# Reading a minibinder interface on a PTS EIIB domain

Our starting design is a 94-residue minibinder with three helices and a long, aspartate-rich loop. Its first two helices and that loop lie against our target, a PTS EIIB type-4 domain-containing protein from Bacillota.

Target sequence: MIMTLRIDERLIHGQVIATWLKSLSISHIIVANDAAAKDEVLQKTLKMVLPPEQKCLMKGVEDAIRILRDPRCDDMRILLVTANPADAYSLVKSVKGIPEVNLANYGSITKAKVQGKVTVSGMVYLDSEDIEATNALIGTGIPVFTQKTPSDPKKKLTHIS

Starting design: QEELLEELEDLFFLFARAIVIYFEKNGLYDDDDDDDDLDFDDDDDKNPAFFIFREFWRIFFEMVENDYSDEEIEEFKKEILKFFREFLKFLRRQ

Structure prediction before any mutation:
Amino acid sequence: MIMTLRIDERLIHGQVIATWLKSLSISHIIVANDAAAKDEVLQKTLKMVLPPEQKCLMKGVEDAIRILRDPRCDDMRILLVTANPADAYSLVKSVKGIPEVNLANYGSITKAKVQGKVTVSGMVYLDSEDIEATNALIGTGIPVFTQKTPSDPKKKLTHIS
Amino acid sequence: QEELLEELEDLFFLFARAIVIYFEKNGLYDDDDDDDDLDFDDDDDKNPAFFIFREFWRIFFEMVENDYSDEEIEEFKKEILKFFREFLKFLRRQ
């Protein structure tokens, strides 16, 4: 069962993700990212900086969609992670049972510059293309929010003008 | 405290990456990903050279979950930097 979909451009940000793993009793992490799926050095590095004993799988977006349809996932408590709003939209459109999206960390290092971006939070910056993807995601009816830690209030996102 | 923990996490990531690059370049990893797409069981930390990194990393998560002072975190950071610098020198000599 997918507990949440997290958008984090760093994919694994160890101390923050660890609070979510504990709060949601996550048994398995699935990372859906095409660049990471091709980069074995990155995969091994990210696995080393996870909390000890944490199970993690890193796949391309299409492979992650296929894997998430496997009935063996029904008994897992899955944290689904992707790097950007567009891939989150693809996941939400293709995978049943995603309950919510946390737009947690995006836009400060992706696409090189923050200039001209809309600031959603201290960790979330969106250019026009990312706004379109985020609005498409909100338009599916799935709850989209930003929340840094489980103890922080959820800031629900509505259509971004 | 939060900023110090972030700096320490970034340090761990850099060291992990340096170790992985060294092992990849010197053929020190076994490749066994030819079974099942849903195989969450991996052997990335079975190499003894990662054991010490893993033990320091466990201590880091203890600091995240407990109320450690900035002084304690800085002292740990100093010990980690000293150890990893010597460890990376050792790896390069091999």

The two helices meet the target around Gly14 and Gln15 and along the stretch from Glu40 to Leu50. The loop reaches across to the strands carrying the target's His28 and Leu57. All the structures are computed, and every effect on binding is an estimate that no experiment has checked.

Each candidate makes a few substitutions in the binder and is compared with the parent sequence, the best design up to that point.

## 1. Candidate E9Y + F13Y + F40W

We flag E9Y + F13Y + F40W as a possible affinity gain. In helix 1, Tyr9 keeps glutamate's hydrogen bond to the target's Gly14 backbone, gives up Gln15 and reaches Val49. Tyr13 rests on the target's Thr45, as phenylalanine did. In the loop, Trp40 lays a larger ring over the same site, which includes the target's His28, Ile30, Leu57 and Met76. Broader nonpolar contact may outweigh the lost salt bridges to the target's Arg10, though we cannot credit any single substitution. This becomes the parent sequence.

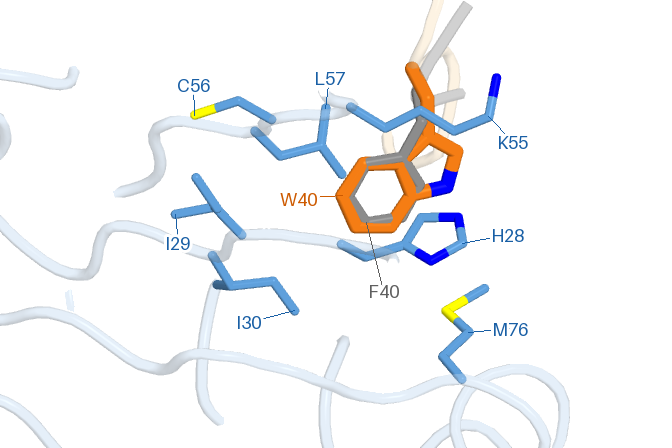
F40W, with the old side chain in gray, the new one in orange, and target residues including His28, Ile30 and Leu57 in blue. These views use one predicted model apiece and draw its polar contacts as dashes; the text counts only contacts that most of the models share.

## 2. Candidate E24L + D37P + F61Y

For the E24L + D37P + F61Y variant, binding probably stays about the same. Leu24, in helix 1, trades a salt bridge with the target's Lys44 for nonpolar contact and ends a like-charge encounter with Glu40. Tyr61, in helix 2, adds a hydrogen bond to the target's Val49 backbone. In the loop, Pro37 forfeits the salt bridge to the target's Arg66. Gains and losses may cancel, and we keep the parent.

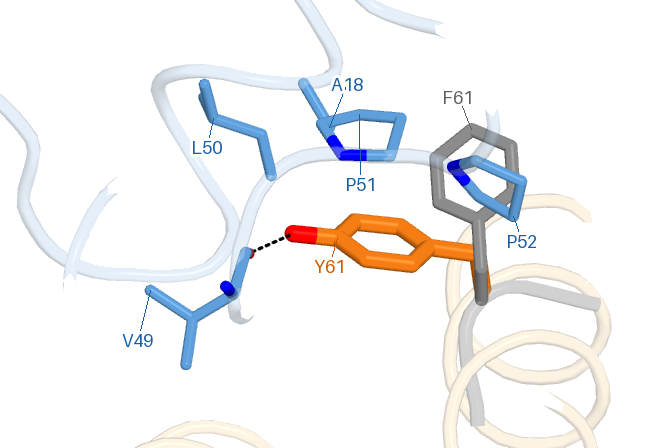
F61Y beside the target's Ala18, Val49, Leu50 and Pro51.

## 3. Candidate E6L + D37F + F50G

Predicted engagement of the target by E6L + D37F + F50G wanes. Position 6 remains marginal, and Phe37 keeps the target's Ile67 but loses Arg66. Gly50 removes a ring from the target's Met48, and glycine also tends to destabilize helices. Since candidate 2 loses the same salt bridge without a net cost, F50G is the likelier culprit. The parent stays.

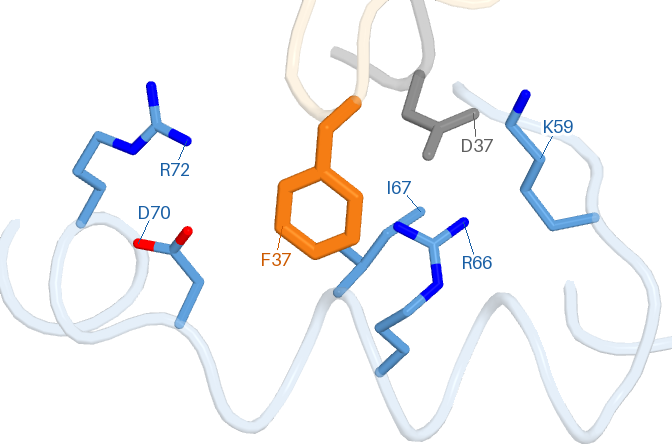
D37F near the target's Arg66, Ile67 and Arg72.

## 4. Candidate F12L + Y13W + E24D

Binding under F12L + Y13W + E24D is predicted to be severely impaired. Leu12 loses a faint contact with the target's Val49. Trp13 now reaches that valine, while the binder's Tyr9 leaves it, so the larger ring may be crowding its neighbor. Asp24 remains near the target's negative Glu40 without the compensating salt bridge to Lys44. We carry none of this forward.

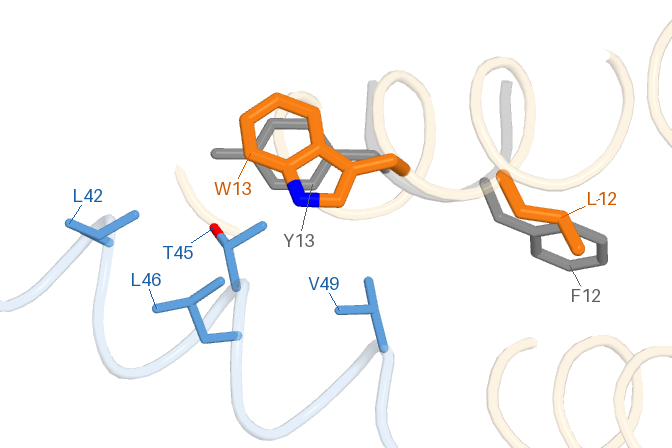
Y13W and F12L with the target's Thr45, Leu46 and Val49.

## 5. Candidate L38D + F61Y

L38D + F61Y is flagged as probably making little difference to affinity. Asp38 gives up leucine's contacts with the target's Ile67 and Arg72, and its charge finds no steady partner. Tyr61 again bonds to the target's Val49 backbone. Either both effects are small or they offset each other, and the parent is unchanged.

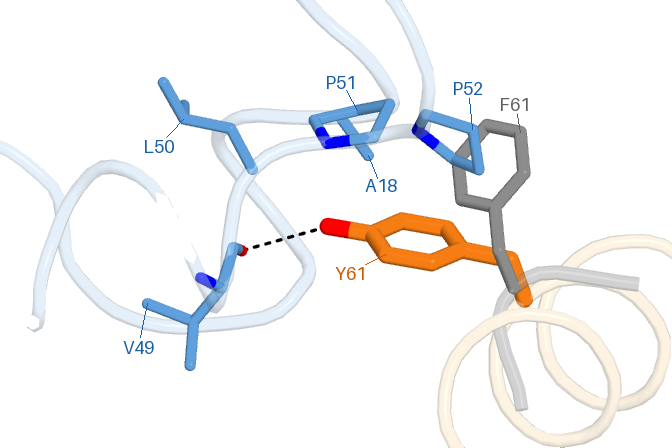
F61Y with the target's Ala18 and the Val49 to Pro52 segment.

## 6. Candidate D41G + W57R + F61Y

With D41G + W57R + F61Y, binding probably improves. Gly41 drops the loop's salt bridge from that position to the target's Lys55. In helix 2, Arg57 hydrogen-bonds to the target's Met48 backbone, where tryptophan used Leu50, and Tyr61 bonds to the Val49 backbone. Backbone carbonyls at the end of a helix are often free to accept such donors. F61Y has brought no net gain in other company, so its partners or the combination may matter. This is our new parent sequence.

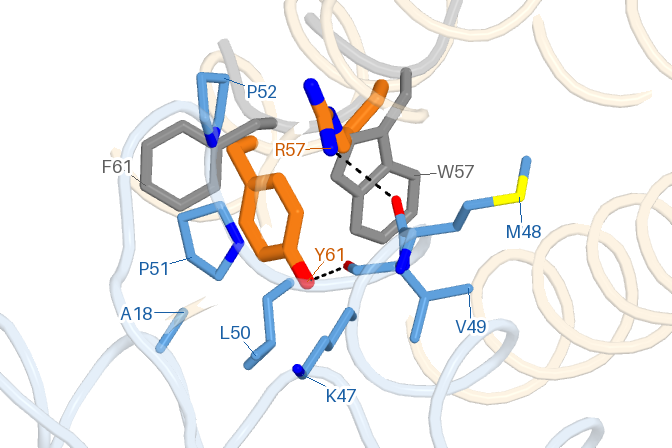
F61Y and W57R around the target's Met48, Val49 and Pro52.

## 7. Candidate D36N + F53P + R57E

Engagement by the D36N + F53P + R57E variant is expected to fall sharply. Neutral Asn36 loses the salt bridge to the target's Arg72. Pro53 still touches the target's Met48, but proline is likely to distort helix 2. Glu57 cannot donate the hydrogen bond that arginine gave to the Met48 backbone. Any of these could contribute, and we keep the parent.

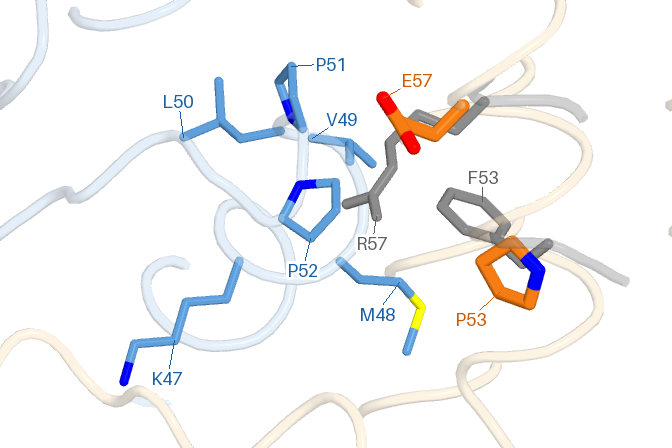
R57E and F53P near the target's Met48, Leu50 and Pro51.

## 8. Candidate E6Y + R57Y + Y61N

Under E6Y + R57Y + Y61N, predicted binding is badly impaired. Tyr6 gains contact with the target's Gly14 and Gln15. However, Tyr57 touches Pro51 on the target without arginine's backbone bond, and the short Asn61 loses both tyrosine's hydrogen bond and its nonpolar contacts. Helix 2 seems to lose more than helix 1 gains. The parent stands.

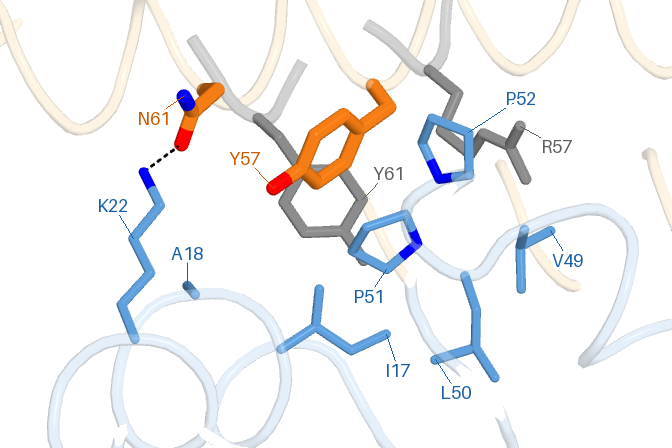
R57Y and Y61N facing the target's Ala18, Val49 and Pro51.

## 9. Candidate D42V + F50Y

We flag D42V + F50Y as likely neutral for affinity. Val42, in the loop, gives up a salt bridge to the target's Lys55, while Tyr50 covers the target's Met48 as phenylalanine did. This suggests that the bridge is dispensable and that either ring serves at position 50. We stay with the parent.

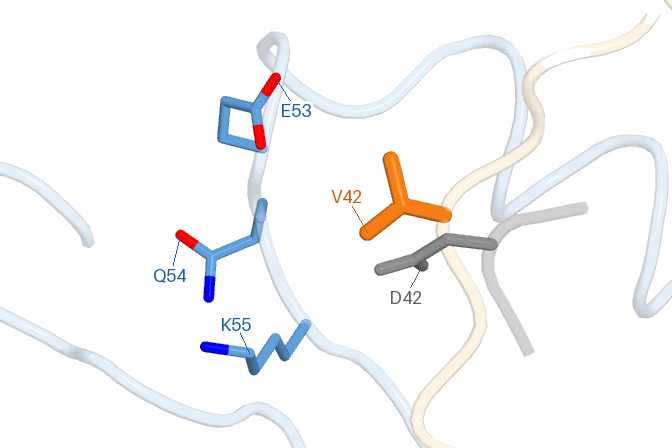
D42V near the target's Glu53, Gln54 and Lys55.

## 10. Candidate Y13W + D36L + Y61R

For Y13W + D36L + Y61R, binding probably deteriorates a great deal. Trp13 extends to the target's Leu42, and Leu36 loses the salt bridge to Arg72. Arg61 pairs with the target's Glu53 but abandons tyrosine's site by Ala18 and Val49. A salt bridge near solvent may be poor compensation for a well-seated ring. Tryptophan at position 13 again accompanies a large loss, though never on its own. The parent remains.

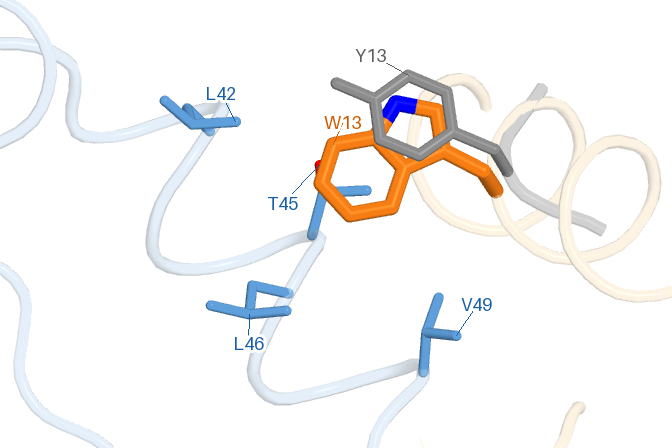
Y13W against the target's Leu42, Thr45, Leu46 and Val49.

## 11. Candidate Y9E + R17Y + F87L

Modeled engagement by Y9E + R17Y + F87L drops steeply. Glu9 hydrogen-bonds to the target's Gly14 and Gln15 backbone but loses tyrosine's contacts with Ile12 and Val49. Tyr17 settles against the target's Val41, which arginine only grazed. Position 87, in helix 3, has no lasting target contact either way. Read alongside candidate 1, this points to the value of Tyr9, although the other substitutions could disturb the fold. We retain the parent.

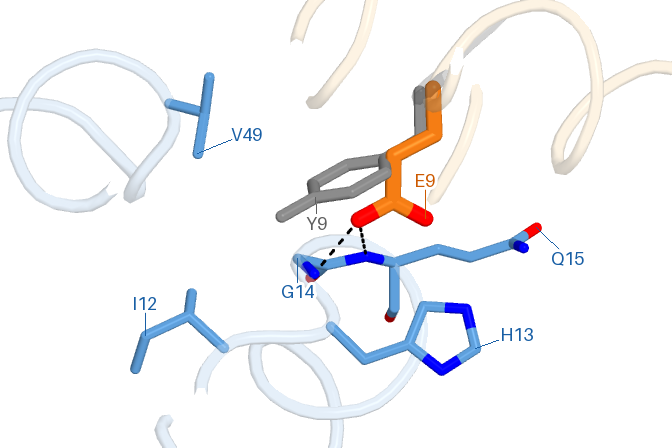
Y9E beside the target's His13, Gly14, Gln15 and Val49.

## 12. Candidate D36N + F53N + F60G

Binding under D36N + F53N + F60G is computed to be much weaker. Asn36 again lacks the bridge to the target's Arg72. Asn53 offers the target's Met48 a small polar group in place of a ring, and Gly60 leaves Gln15 altogether. Removing these phenylalanines plausibly costs both nonpolar contact and helix stability. The parent is kept.

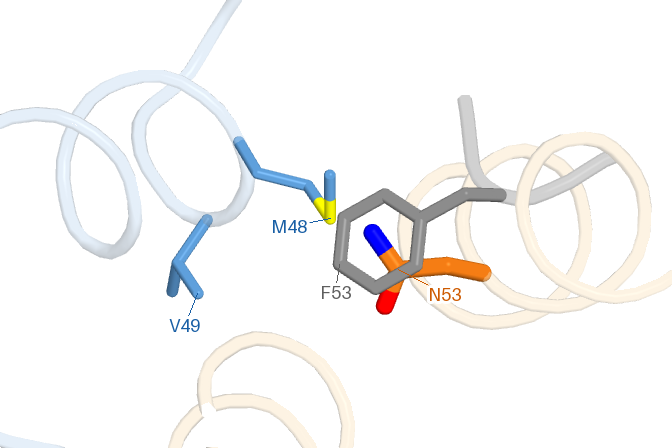
F53N next to the target's Met48 and Val49.

## 13. Candidate F12W + D44S + E65K

The flag on F12W + D44S + E65K is a possible affinity loss. Trp12 makes firmer contact with the target's Val49, and loop position 44 stays peripheral. Lys65 replaces a salt bridge to the target's Lys22 with a like charge. Meanwhile, the binder's Leu5 and Tyr61 lose the target's Gln15 and Ala18, respectively. Charge repulsion or added bulk may be shifting the helices, and we keep the parent.

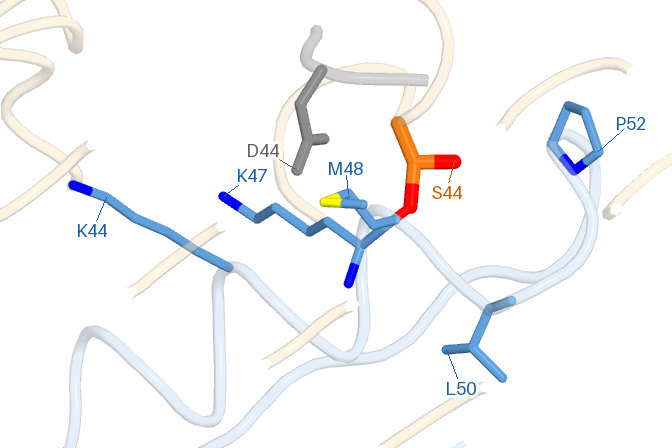
D44S near the target's Lys44, Lys47 and Met48.

## 14. Candidate D30P + D39N + D42P

For the D30P + D39N + D42P variant, binding probably persists unchanged. None of these new loop residues holds the target. Pro42 loses the salt bridge to the target's Lys55, and the binder's Asp36 lets go of Arg72. That cautions us against blaming the earlier large losses on the Arg72 bridge alone. The parent stays.

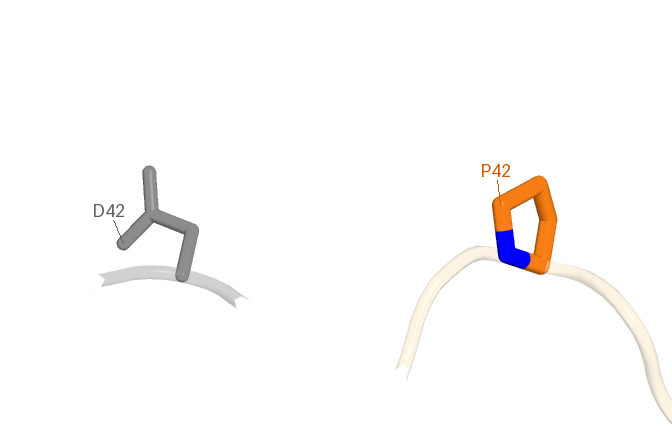
D42P, with the old binder laid onto the new pose and no target residue close enough to draw.

## 15. Candidate F12L + E24L

Engagement of the target by F12L + E24L is predicted to intensify. Leu12 only brushes the target's Val49, much like phenylalanine. Leu24 lies against the target's Glu40, Val41 and Lys44, and the binder's Ile21 also meets Val41. Removing a repulsive charge while extending a nonpolar patch may be worth the lost Lys44 salt bridge. Still, E24L gave no net gain in candidate 2, so context or Leu12 may matter. We adopt this as the parent sequence.

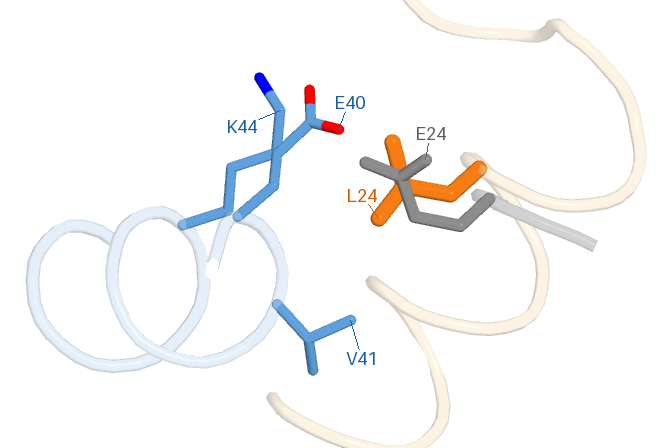
E24L against the target's Glu40, Val41 and Lys44.

## 16. Candidate D32E + D37P + E65Y

Under D32E + D37P + E65Y, predicted binding is preserved. Glu32, like the aspartate before it, has no steady partner, and Pro37 firms up contact with the target's Ile67. Tyr65, in helix 2, rests on the target's Ala18 and Lys22 and bonds to the Ala18 backbone, where glutamate only skimmed Lys22. The contacts do not explain the lack of a gain. We keep the parent.

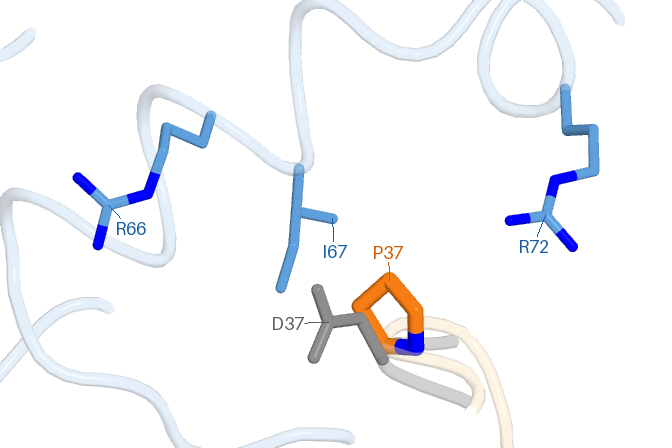
D37P near the target's Arg66, Ile67 and Arg72.

## 17. Candidate E6D + D35S + E65Y

We flag E6D + D35S + E65Y as probably leaving affinity where it is. Asp6 turns a glancing contact into a hydrogen bond to the target's Gln15 backbone, position 35 stays clear of the target, and Tyr65 repeats its contacts. These bonds may do little more than replace bonds to water. The parent is unchanged.

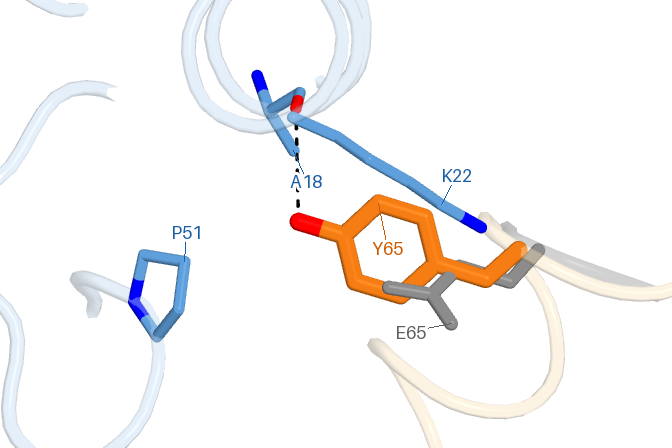
E65Y beside the target's Ala18, Lys22 and Pro51.

## 18. Candidate I19V + D39N + E65Y

With I19V + D39N + E65Y, binding probably holds steady. Val19, in helix 1, keeps isoleucine's contact with the target's Met48, and Asn39 grazes the target's Leu57 as aspartate did. Tyr65 once more meets the target's Ala18 and Lys22 without a net benefit. The parent stands.

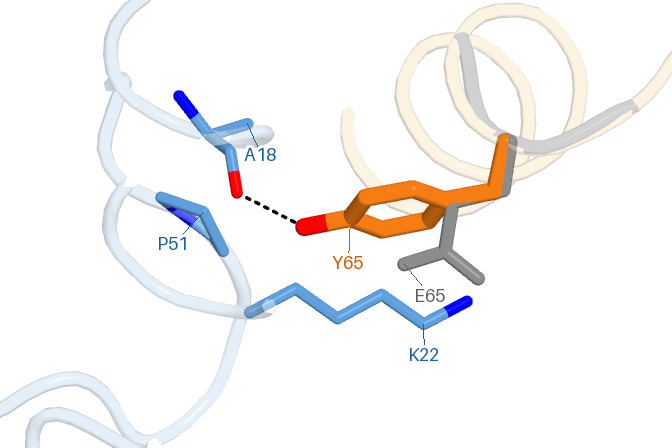
E65Y with the target's Ala18, Lys22 and Pro51.

## The final design and what the target favors

The best design is candidate 15, which carries E9Y + F12L + F13Y + E24L + F40W + D41G + W57R + F61Y. It is predicted to bind far better than the starting design, and its modeled interface is a confident one.

Final design: QEELLEELYDLLYLFARAIVIYFLKNGLYDDDDDDDDLDWGDDDDKNPAFFIFREFRRIFYEMVENDYSDEEIEEFKKEILKFFREFLKFLRRQ

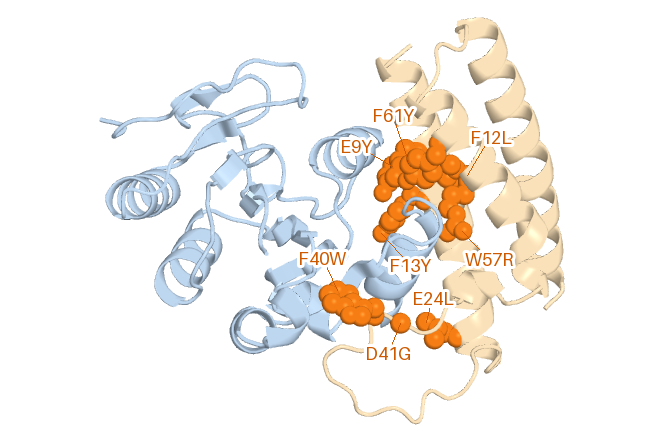
The final complex, with the target in pale blue, the binder in pale orange and side chains that differ from the start as orange spheres.

Because the substitutions come in groups, our lessons about single positions are inferences. On helix 1, the predictions favor Tyr9 spanning the target's Gly14 and Val49, Tyr13 over Thr45, and a nonpolar residue such as Leu24 beside Glu40 and Val41. On helix 2, they favor aromatic rings at positions 50 and 53 around the target's Met48, and at position 60 against Gln15. They also favor Arg57 and Tyr61, which combine side-chain contact with hydrogen bonds to the target's Met48 and Val49 backbone.

In the loop, the favored designs keep Trp40 on the target's strands, while several aspartates and their salt bridges appear replaceable. The predictions argue against glycine or proline at the contact positions of helix 2, tryptophan at position 13, aspartate at 24, glutamate at 57, lysine at 65, and giving up the ring at 9 or 61. Overall, they favor well-fitted nonpolar side chains, with hydrogen-bond donors placed where the target exposes its backbone.